Client: My target is the DNA polymerase beta domain protein region from Rhodothermus marinus.

Its sequence is: MGTDELTPEQLRAHLQQIGPRFPALQAVYLFGSVAEGRARPDSDVDLALVGPAEALRARYLALLQALVEAGLERADPVLLEEADMVLTLEALRPNCLLYARPDFDVGSYFSRTIRRCWDELKYLKPFRRTLQQYFLKPGSDGTP

The starting minibinder is: PSKEEIYDALMEKWEELAAFQERIIDRLWEQNPGGEELKRIRKIGRSLALFLQKIKDMLDAWLEASQ

Folding the sequences together gives this model.
Amino acid sequence: MGTDELTPEQLRAHLQQIGPRFPALQAVYLFGSVAEGRARPDSDVDLALVGPAEALRARYLALLQALVEAGLERADPVLLEEADMVLTLEALRPNCLLYARPDFDVGSYFSRTIRRCWDELKYLKPFRRTLQQYFLKPGSDGTP
Amino acid sequence: PSKEEIYDALMEKWEELAAFQERIIDRLWEQNPGGEELKRIRKIGRSLALFLQKIKDMLDAWLEASQ
């Protein structure tokens, strides 16, 4: 099955079945080309995992195996706890929730996380050139 | 041993392989890799999951086959 044939509804059904098997998994969001309705047959299925990174990575292959068994061979789950703010915003911007653990206050998580990322972006913009020079090789205009 | 007993024994080895591969992935992740290395680890994980599923599919097809 090509990724262009997958819908958020189908993915939600899969994640509702799979998610309860992973207690550390607090929520899963869909992002990227599938969430935006522009996936091609060879596109990845970009999944954002909410939960403690150490616990999630200890079961990462098991989660991938469950996804592949369900037919999601192009699944690419990322751990939001270890993602930078740009990736976190990209992952949450579509607001496409596939799964939430019943006891997890996903609404509060979403609101706090978006606000924090926006606040960090606002405070980092004045220092972007300095950070680029320190961590990346200078280009003619400051890009790597 | 019956076909089902052989299948169960092979699935036990399959589970042991999956657990071993999980420990390898966890060890790679534990090194606190950067963004590009994290992406590589995820690709390795996907390749391993696809390999494990292919083996399982072959075993399932074998079990379902008539004598």
């Amino acid at each position: 099955m090509g990724t262009d044939e997958l819908t958020p509804e189908q993915l939600r059904a899969h994640l509702q079945q799979i998610g309860p098997r992973f207690p550390a998994l607090q929520a899963v969001y869909l992002f990227g080309s599938v969430a935006e309705g522009r996936a091609r047959p060879d596109s990845d299925v970009d999944l954002a995992l909410v939960g403690p990174a150490e616990a999630l990575r200890a079961r990462y292959l098991a989660l991938l195996q469950a996804l592949v068994e369900a037919g999601l061979e192009r699944a690419d789950p990322v751990l939001l706890e270890e993602a930078d703010m740009v990736l976190t915003l990209e992952a949450l911007r579509p607001n496409c929730l596939l799964y939430a653990r019943p006891d997890f206050d996903v609404g509060s998580y979403f609101s706090r996380t978006i606000r924090r990322c926006w606040d960090e972006l606002k405070y980092l913009k004045p220092f972007r050139r300095t950070l680029q020079q320190y961590f990346l090789k200078p280009g003619s205009d400051g890009t790597p | 041993p019956s076909k089902e007993e052989i299948y169960d024994a092979l699935m036990e080895k399959w589970e042991e392989l999956a657990a071993f591969q999980e420990r390898i992935i966890d060890r790679l992740w534990e090194q606190n890799p950067g963004g590009e290395e994290l992406k590589r680890i995820r690709k390795i994980g996907r390749s391993l999951a696809l390999f494990l599923q292919k083996i399982k599919d072959m075993l399932d097809a074998w079990l379902e086959a008539s004598q």

Where does it sit?

Consultant: Its two helices lie against a largely helical patch of the target, with a neighbouring strand and loops. All structures and outcomes here are computed predictions, plausible but untested by measurement.

Client: What happens with L38Y in the binder's second helix?

Consultant: It is predicted to weaken binding greatly, so the start remains the baseline. L38 rests against target E82, while the tyrosine candidate cannot be placed reliably. The larger side chain may not fit.

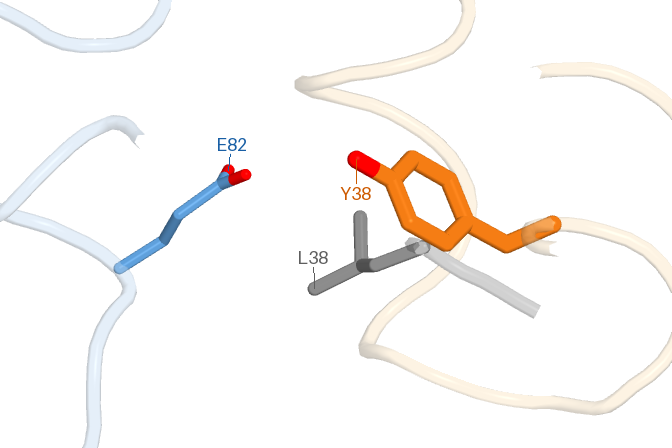
L38Y overlaid on the earlier pose near target E82, with the old side chain gray, the new one orange and the target's residues blue. Each close-up shows one of several predicted models, with close polar atoms joined by dashes; the description keeps to bonds found in a majority of the models.

Client: And W14R, in the first helix?

Consultant: That is a predicted gain and becomes the baseline. W14 lies against target Q65, which arginine only grazes, and binder K56 loses its salt bridge to target E69. These contacts don't explain the improvement.

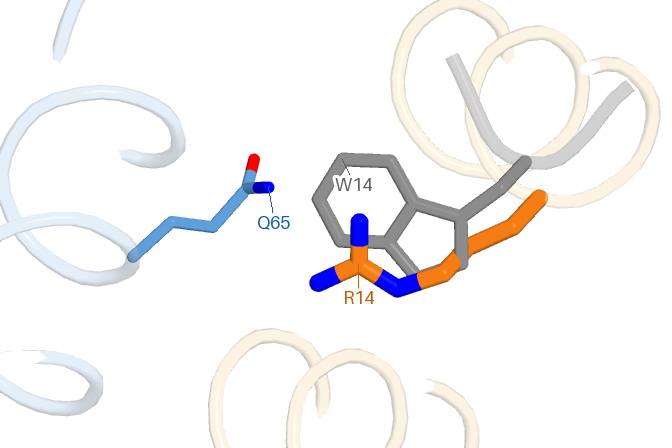
W14R beside target Q65.

Client: How does L38F do?

Consultant: It scores below the baseline. Phenylalanine meets target E82 just as leucine does, but with both rings faring worse, this spot seems to prefer a smaller, nonaromatic side chain.

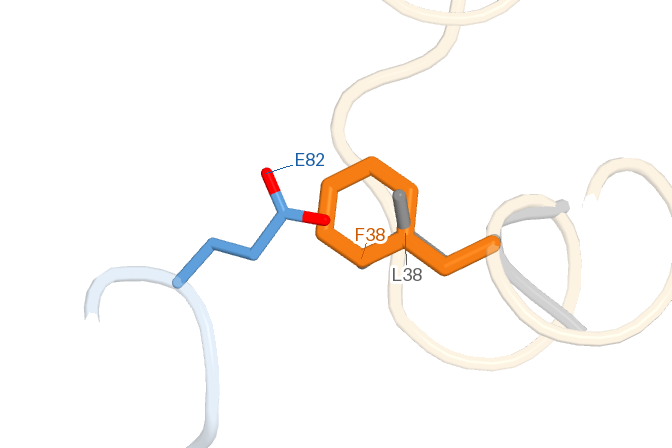
L38F beside target E82.

Client: What about R14Y?

Consultant: It is predicted to bind more weakly. Tyrosine, like arginine, only brushes target Q65, so the contacts offer no clear reason.

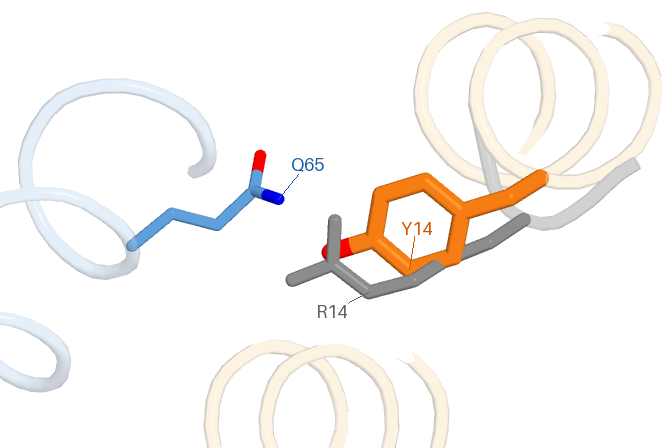
R14Y near target Q65.

Client: And W29E, further along the first helix?

Consultant: That is a large predicted loss. W29 nestles against target R57, Y60, L79 and E82, and hydrogen-bonds to E82. With glutamate, no dependable binding arrangement emerges. It probably misses the ring's broad surface, and its charge may repel target E82.

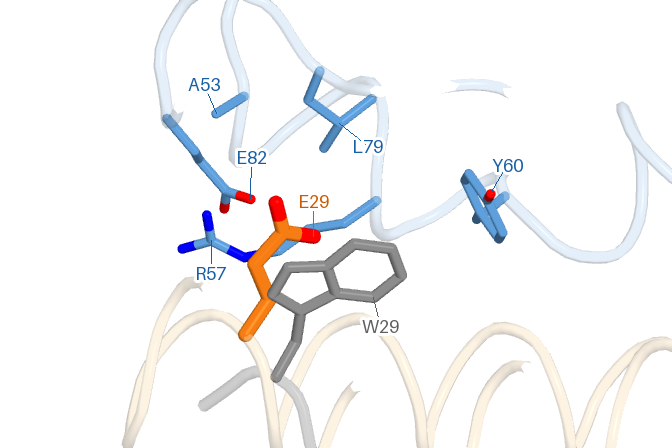
W29E overlaid on the earlier pose among target R57, Y60, L79 and E82.

Client: What does L50Y do in the second helix?

Consultant: It is predicted to diminish binding sharply. L50 sits against target V68 and E73, whereas this candidate's placement is uncertain. Tyrosine may be too bulky for that space.

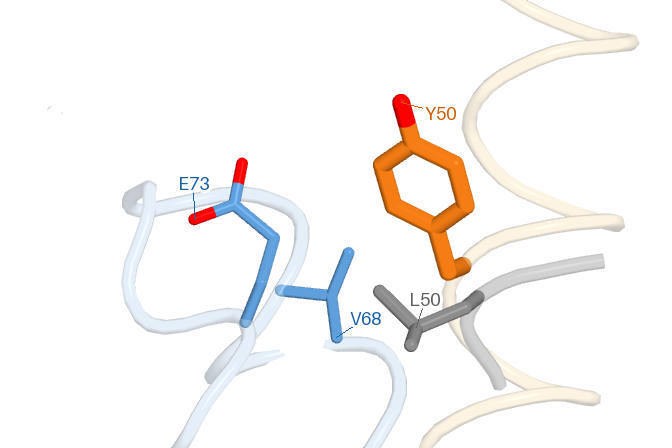
L50Y with target V68 and E73.

Client: How about E22Q, in the first helix?

Consultant: It is predicted to bind much more tightly and becomes the baseline. E22 touches target A58, R59 and L61 and hydrogen-bonds to the backbone of Y60, L61 and A62. Q22 instead bonds to the target backbone at R57 and L61, while binder R42 loses contact with target Y60.

Glutamate only accepts hydrogen bonds, but glutamine can also donate them. That may match this backbone better while avoiding the cost of partly burying a charge.

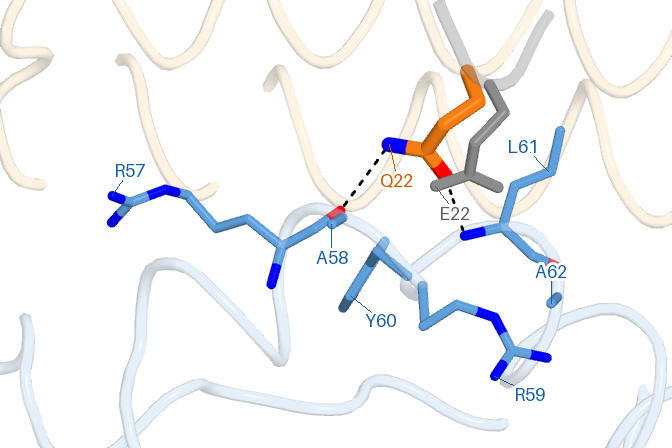
E22Q along the target stretch from R57 to A62.

Client: And L52V, in the second helix?

Consultant: It scores below the new baseline. L52 lies against target L61 and Q65, while valine just skims Q65, probably for lack of reach. Binder L48 and Q53 pick up contacts with target L61 and E69 respectively, but binder Q21 loses its own with L61.

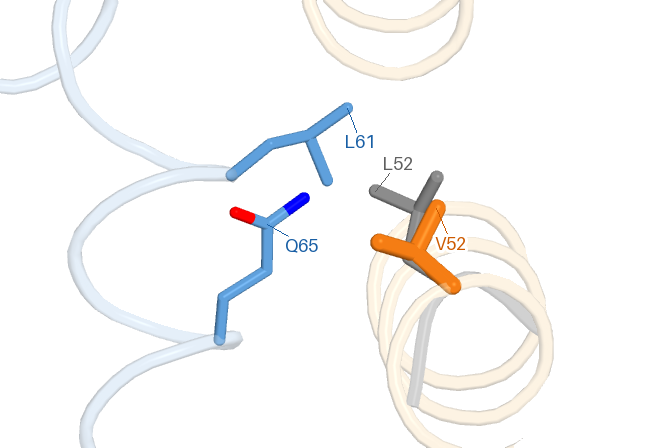
L52V with target L61 and Q65.

Client: What does R14S give?

Consultant: A predicted loss. Arginine's light touch on target Q65 gives way to no lasting contact, and binder Q21 comes away from target L61. A long, charged side chain may suit this edge, since arginine also outranks tryptophan and tyrosine.

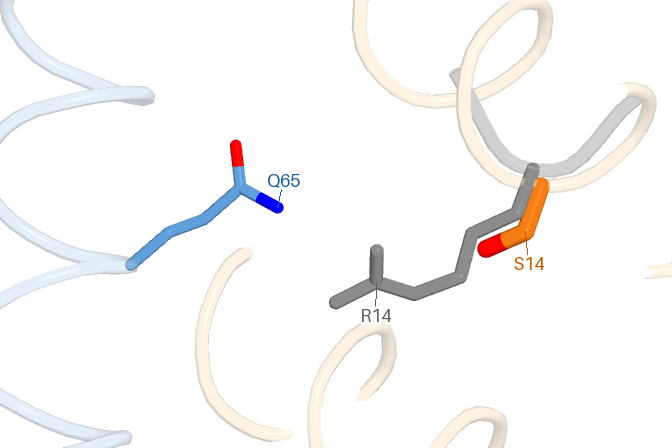
R14S near target Q65.

Client: How does W29Q fare?

Consultant: It is predicted to weaken binding severely. Tryptophan spans target R57, Y60, L79 and E82, while the glutamine candidate has no trustworthy placement. Glutamine is neutral, so charge alone is unlikely to explain the glutamate result. The missing ring is the likelier common cause.

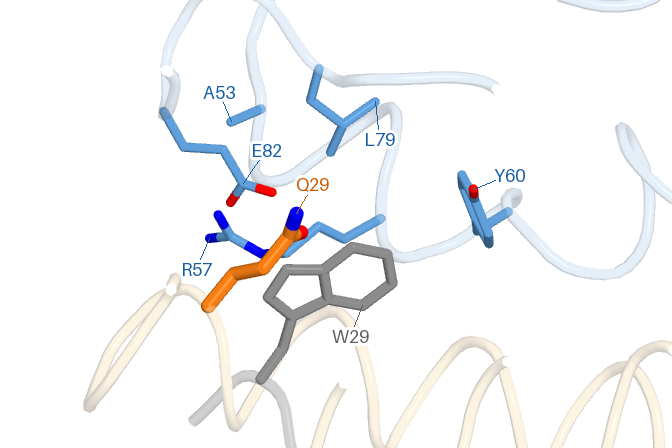
W29Q overlaid on the earlier pose among target R57, Y60, L79 and E82.

Client: And the swap I25L, in the first helix?

Consultant: It is predicted to boost binding and joins the baseline. I25 presses on target L61, whereas leucine only grazes Y60 and L61. Binder Q22 gains contact with target A58, and binder W29 loses target L79. Moving the side chain's branch point may let its neighbours settle better, though the contacts give no firm explanation.

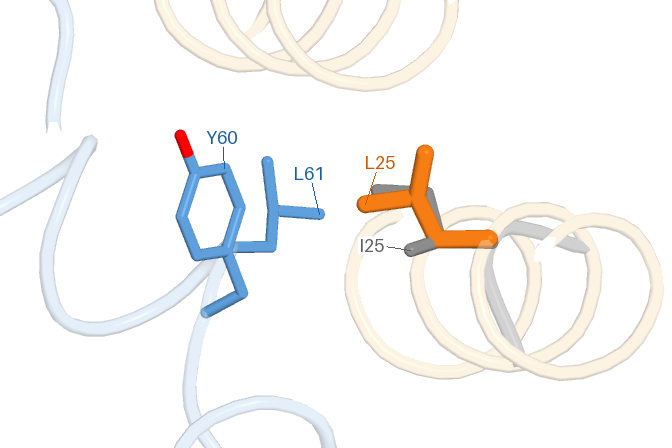
I25L beside target Y60 and L61.

Client: What about W29F?

Consultant: It is predicted to bind more weakly. Phenylalanine keeps tryptophan's contacts with target R57 and Y60, and binder L25 now rests on target L61. However, the hydrogen bond to target E82 disappears, suggesting that tryptophan's ring NH matters.

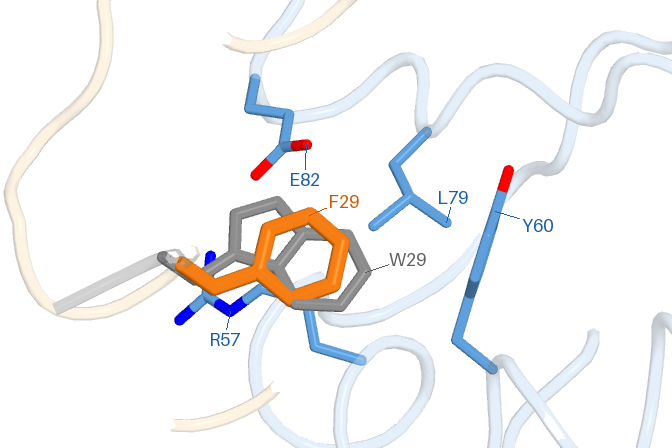
W29F among target R57, Y60, L79 and E82.

Client: How does L52E compare?

Consultant: It scores below the baseline. Glutamate retains contact with target Q65 but gives up L61, as valine does. Both results suggest that this position needs a nonpolar side chain long enough to reach that target leucine.

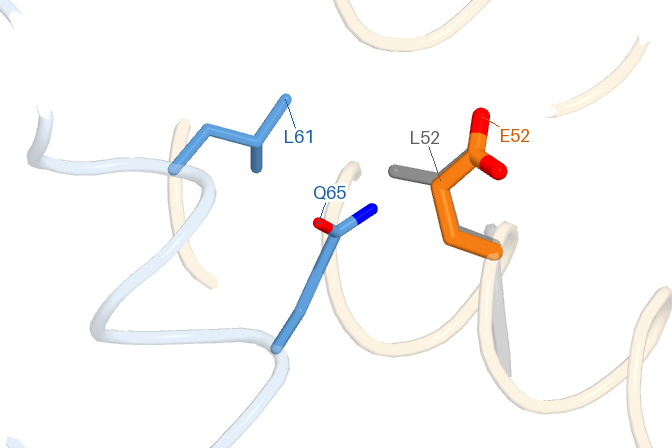
L52E with target L61 and Q65.

Client: And Q21R, in the first helix?

Consultant: That is a large predicted loss. Q21 leans on target L61, while arginine finds no steady partner and the binder shifts position. The added length or charge may be hard to accommodate beside that nonpolar residue.

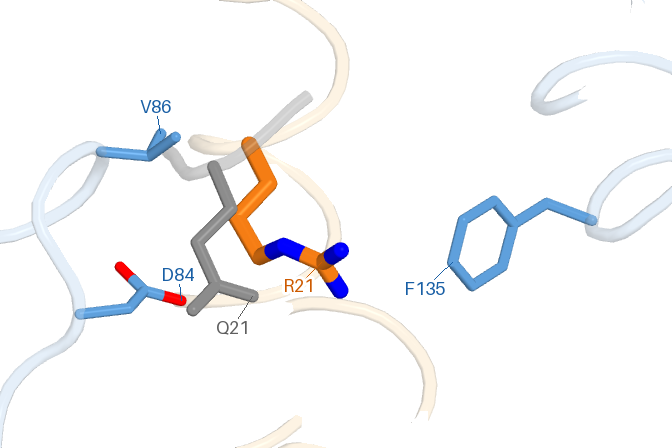
Q21R with target D84, V86 and F135, with the old binder overlaid on the new pose.

Client: What does D26S do on the same helix?

Consultant: Predicted binding is essentially unchanged, and the baseline keeps D26. Aspartate only brushes target R57 and A58. Serine makes no lasting contact, while binder Q22 gains one with target L61. The aspartate seems to contribute little.

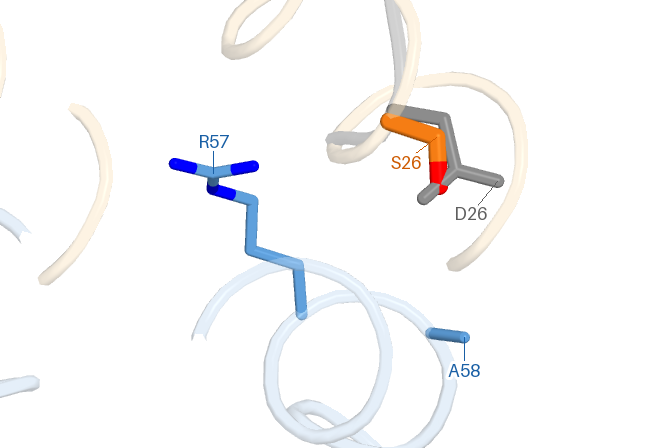
D26S near target R57 and A58.

Client: How about R46L, in the second helix?

Consultant: It scores about level with the baseline, so R46 stays. Arginine forms a salt bridge with target D44, touches target R74 and hydrogen-bonds to its backbone, but also sits near R74's positive charge. Leucine simply lies against target E73 and R74. That packing and the relief of repulsion may offset the lost polar bonds.

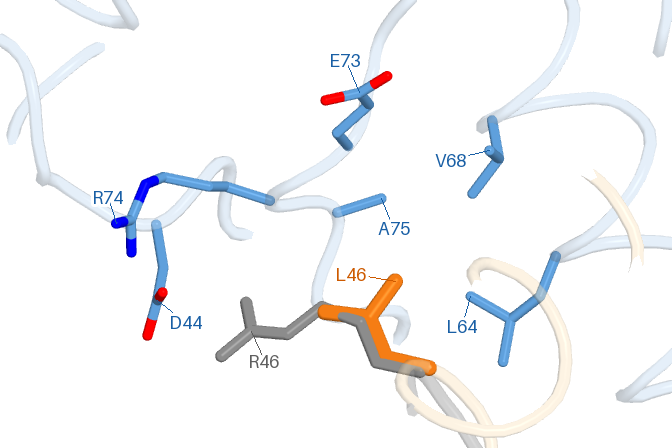
R46L with target residues including D44, E73 and R74.

Client: And W29Y?

Consultant: It is predicted to diminish binding. Tyrosine keeps contact with target R57 but loses Y60 and the hydrogen bond to E82. Its hydroxyl apparently cannot stand in for tryptophan's NH.

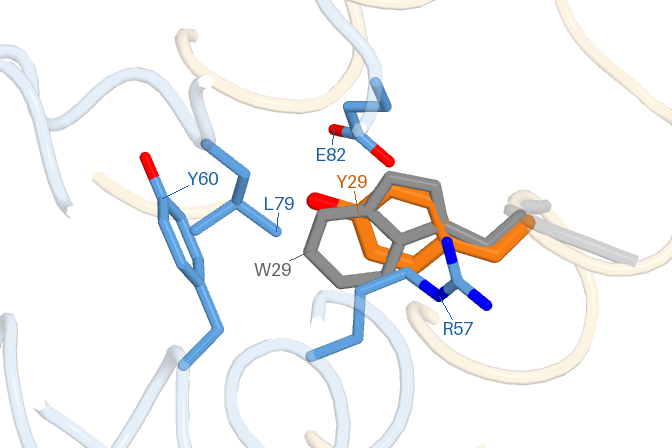
W29Y among target R57, Y60, L79 and E82.

Client: Which candidate ranks highest overall?

Consultant: The one carrying W14R, E22Q and I25L. It is predicted to bind far more tightly than the start, with a confidently modelled interface.

Its sequence is: PSKEEIYDALMEKREELAAFQQRILDRLWEQNPGGEELKRIRKIGRSLALFLQKIKDMLDAWLEASQ

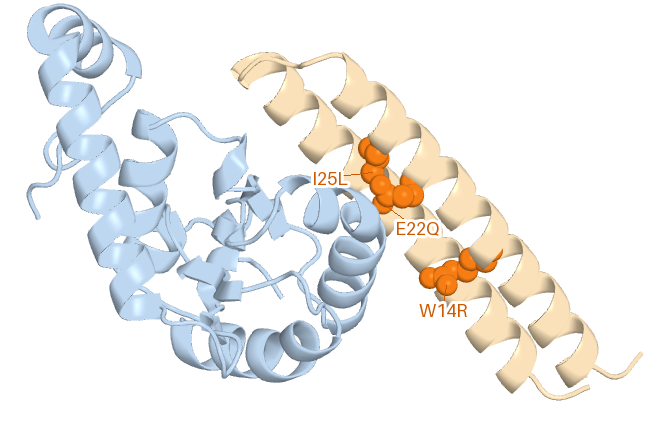
The whole final complex, with the target pale blue, the binder pale orange and the side chains from W14R, E22Q and I25L as orange spheres.

Client: So what does this target want from a binder?

Consultant: On the binder's first helix, the predictions favor tryptophan at 29, covering target R57 and Y60 and bonding to E82, and neutral glutamine at 22, pairing with the target backbone. They also prefer glutamine at 21 and leucine at 25 near target L61, and arginine at 14, although the last two make only light contact.

On the second helix, they favor leucine at 38 against target E82, at 50 against target V68 and E73, and at 52 against target L61 and Q65. Binder R42 and K56 form salt bridges with target D76 and E69 in the final model, but no swap tests them. Binder position 26 tolerates serine, and 46 tolerates leucine.

The predictions argue against aromatic rings at binder position 38, tyrosine at 50, arginine at 21, a short or acidic side chain at 52, and replacing W29, especially with a polar residue that has no ring.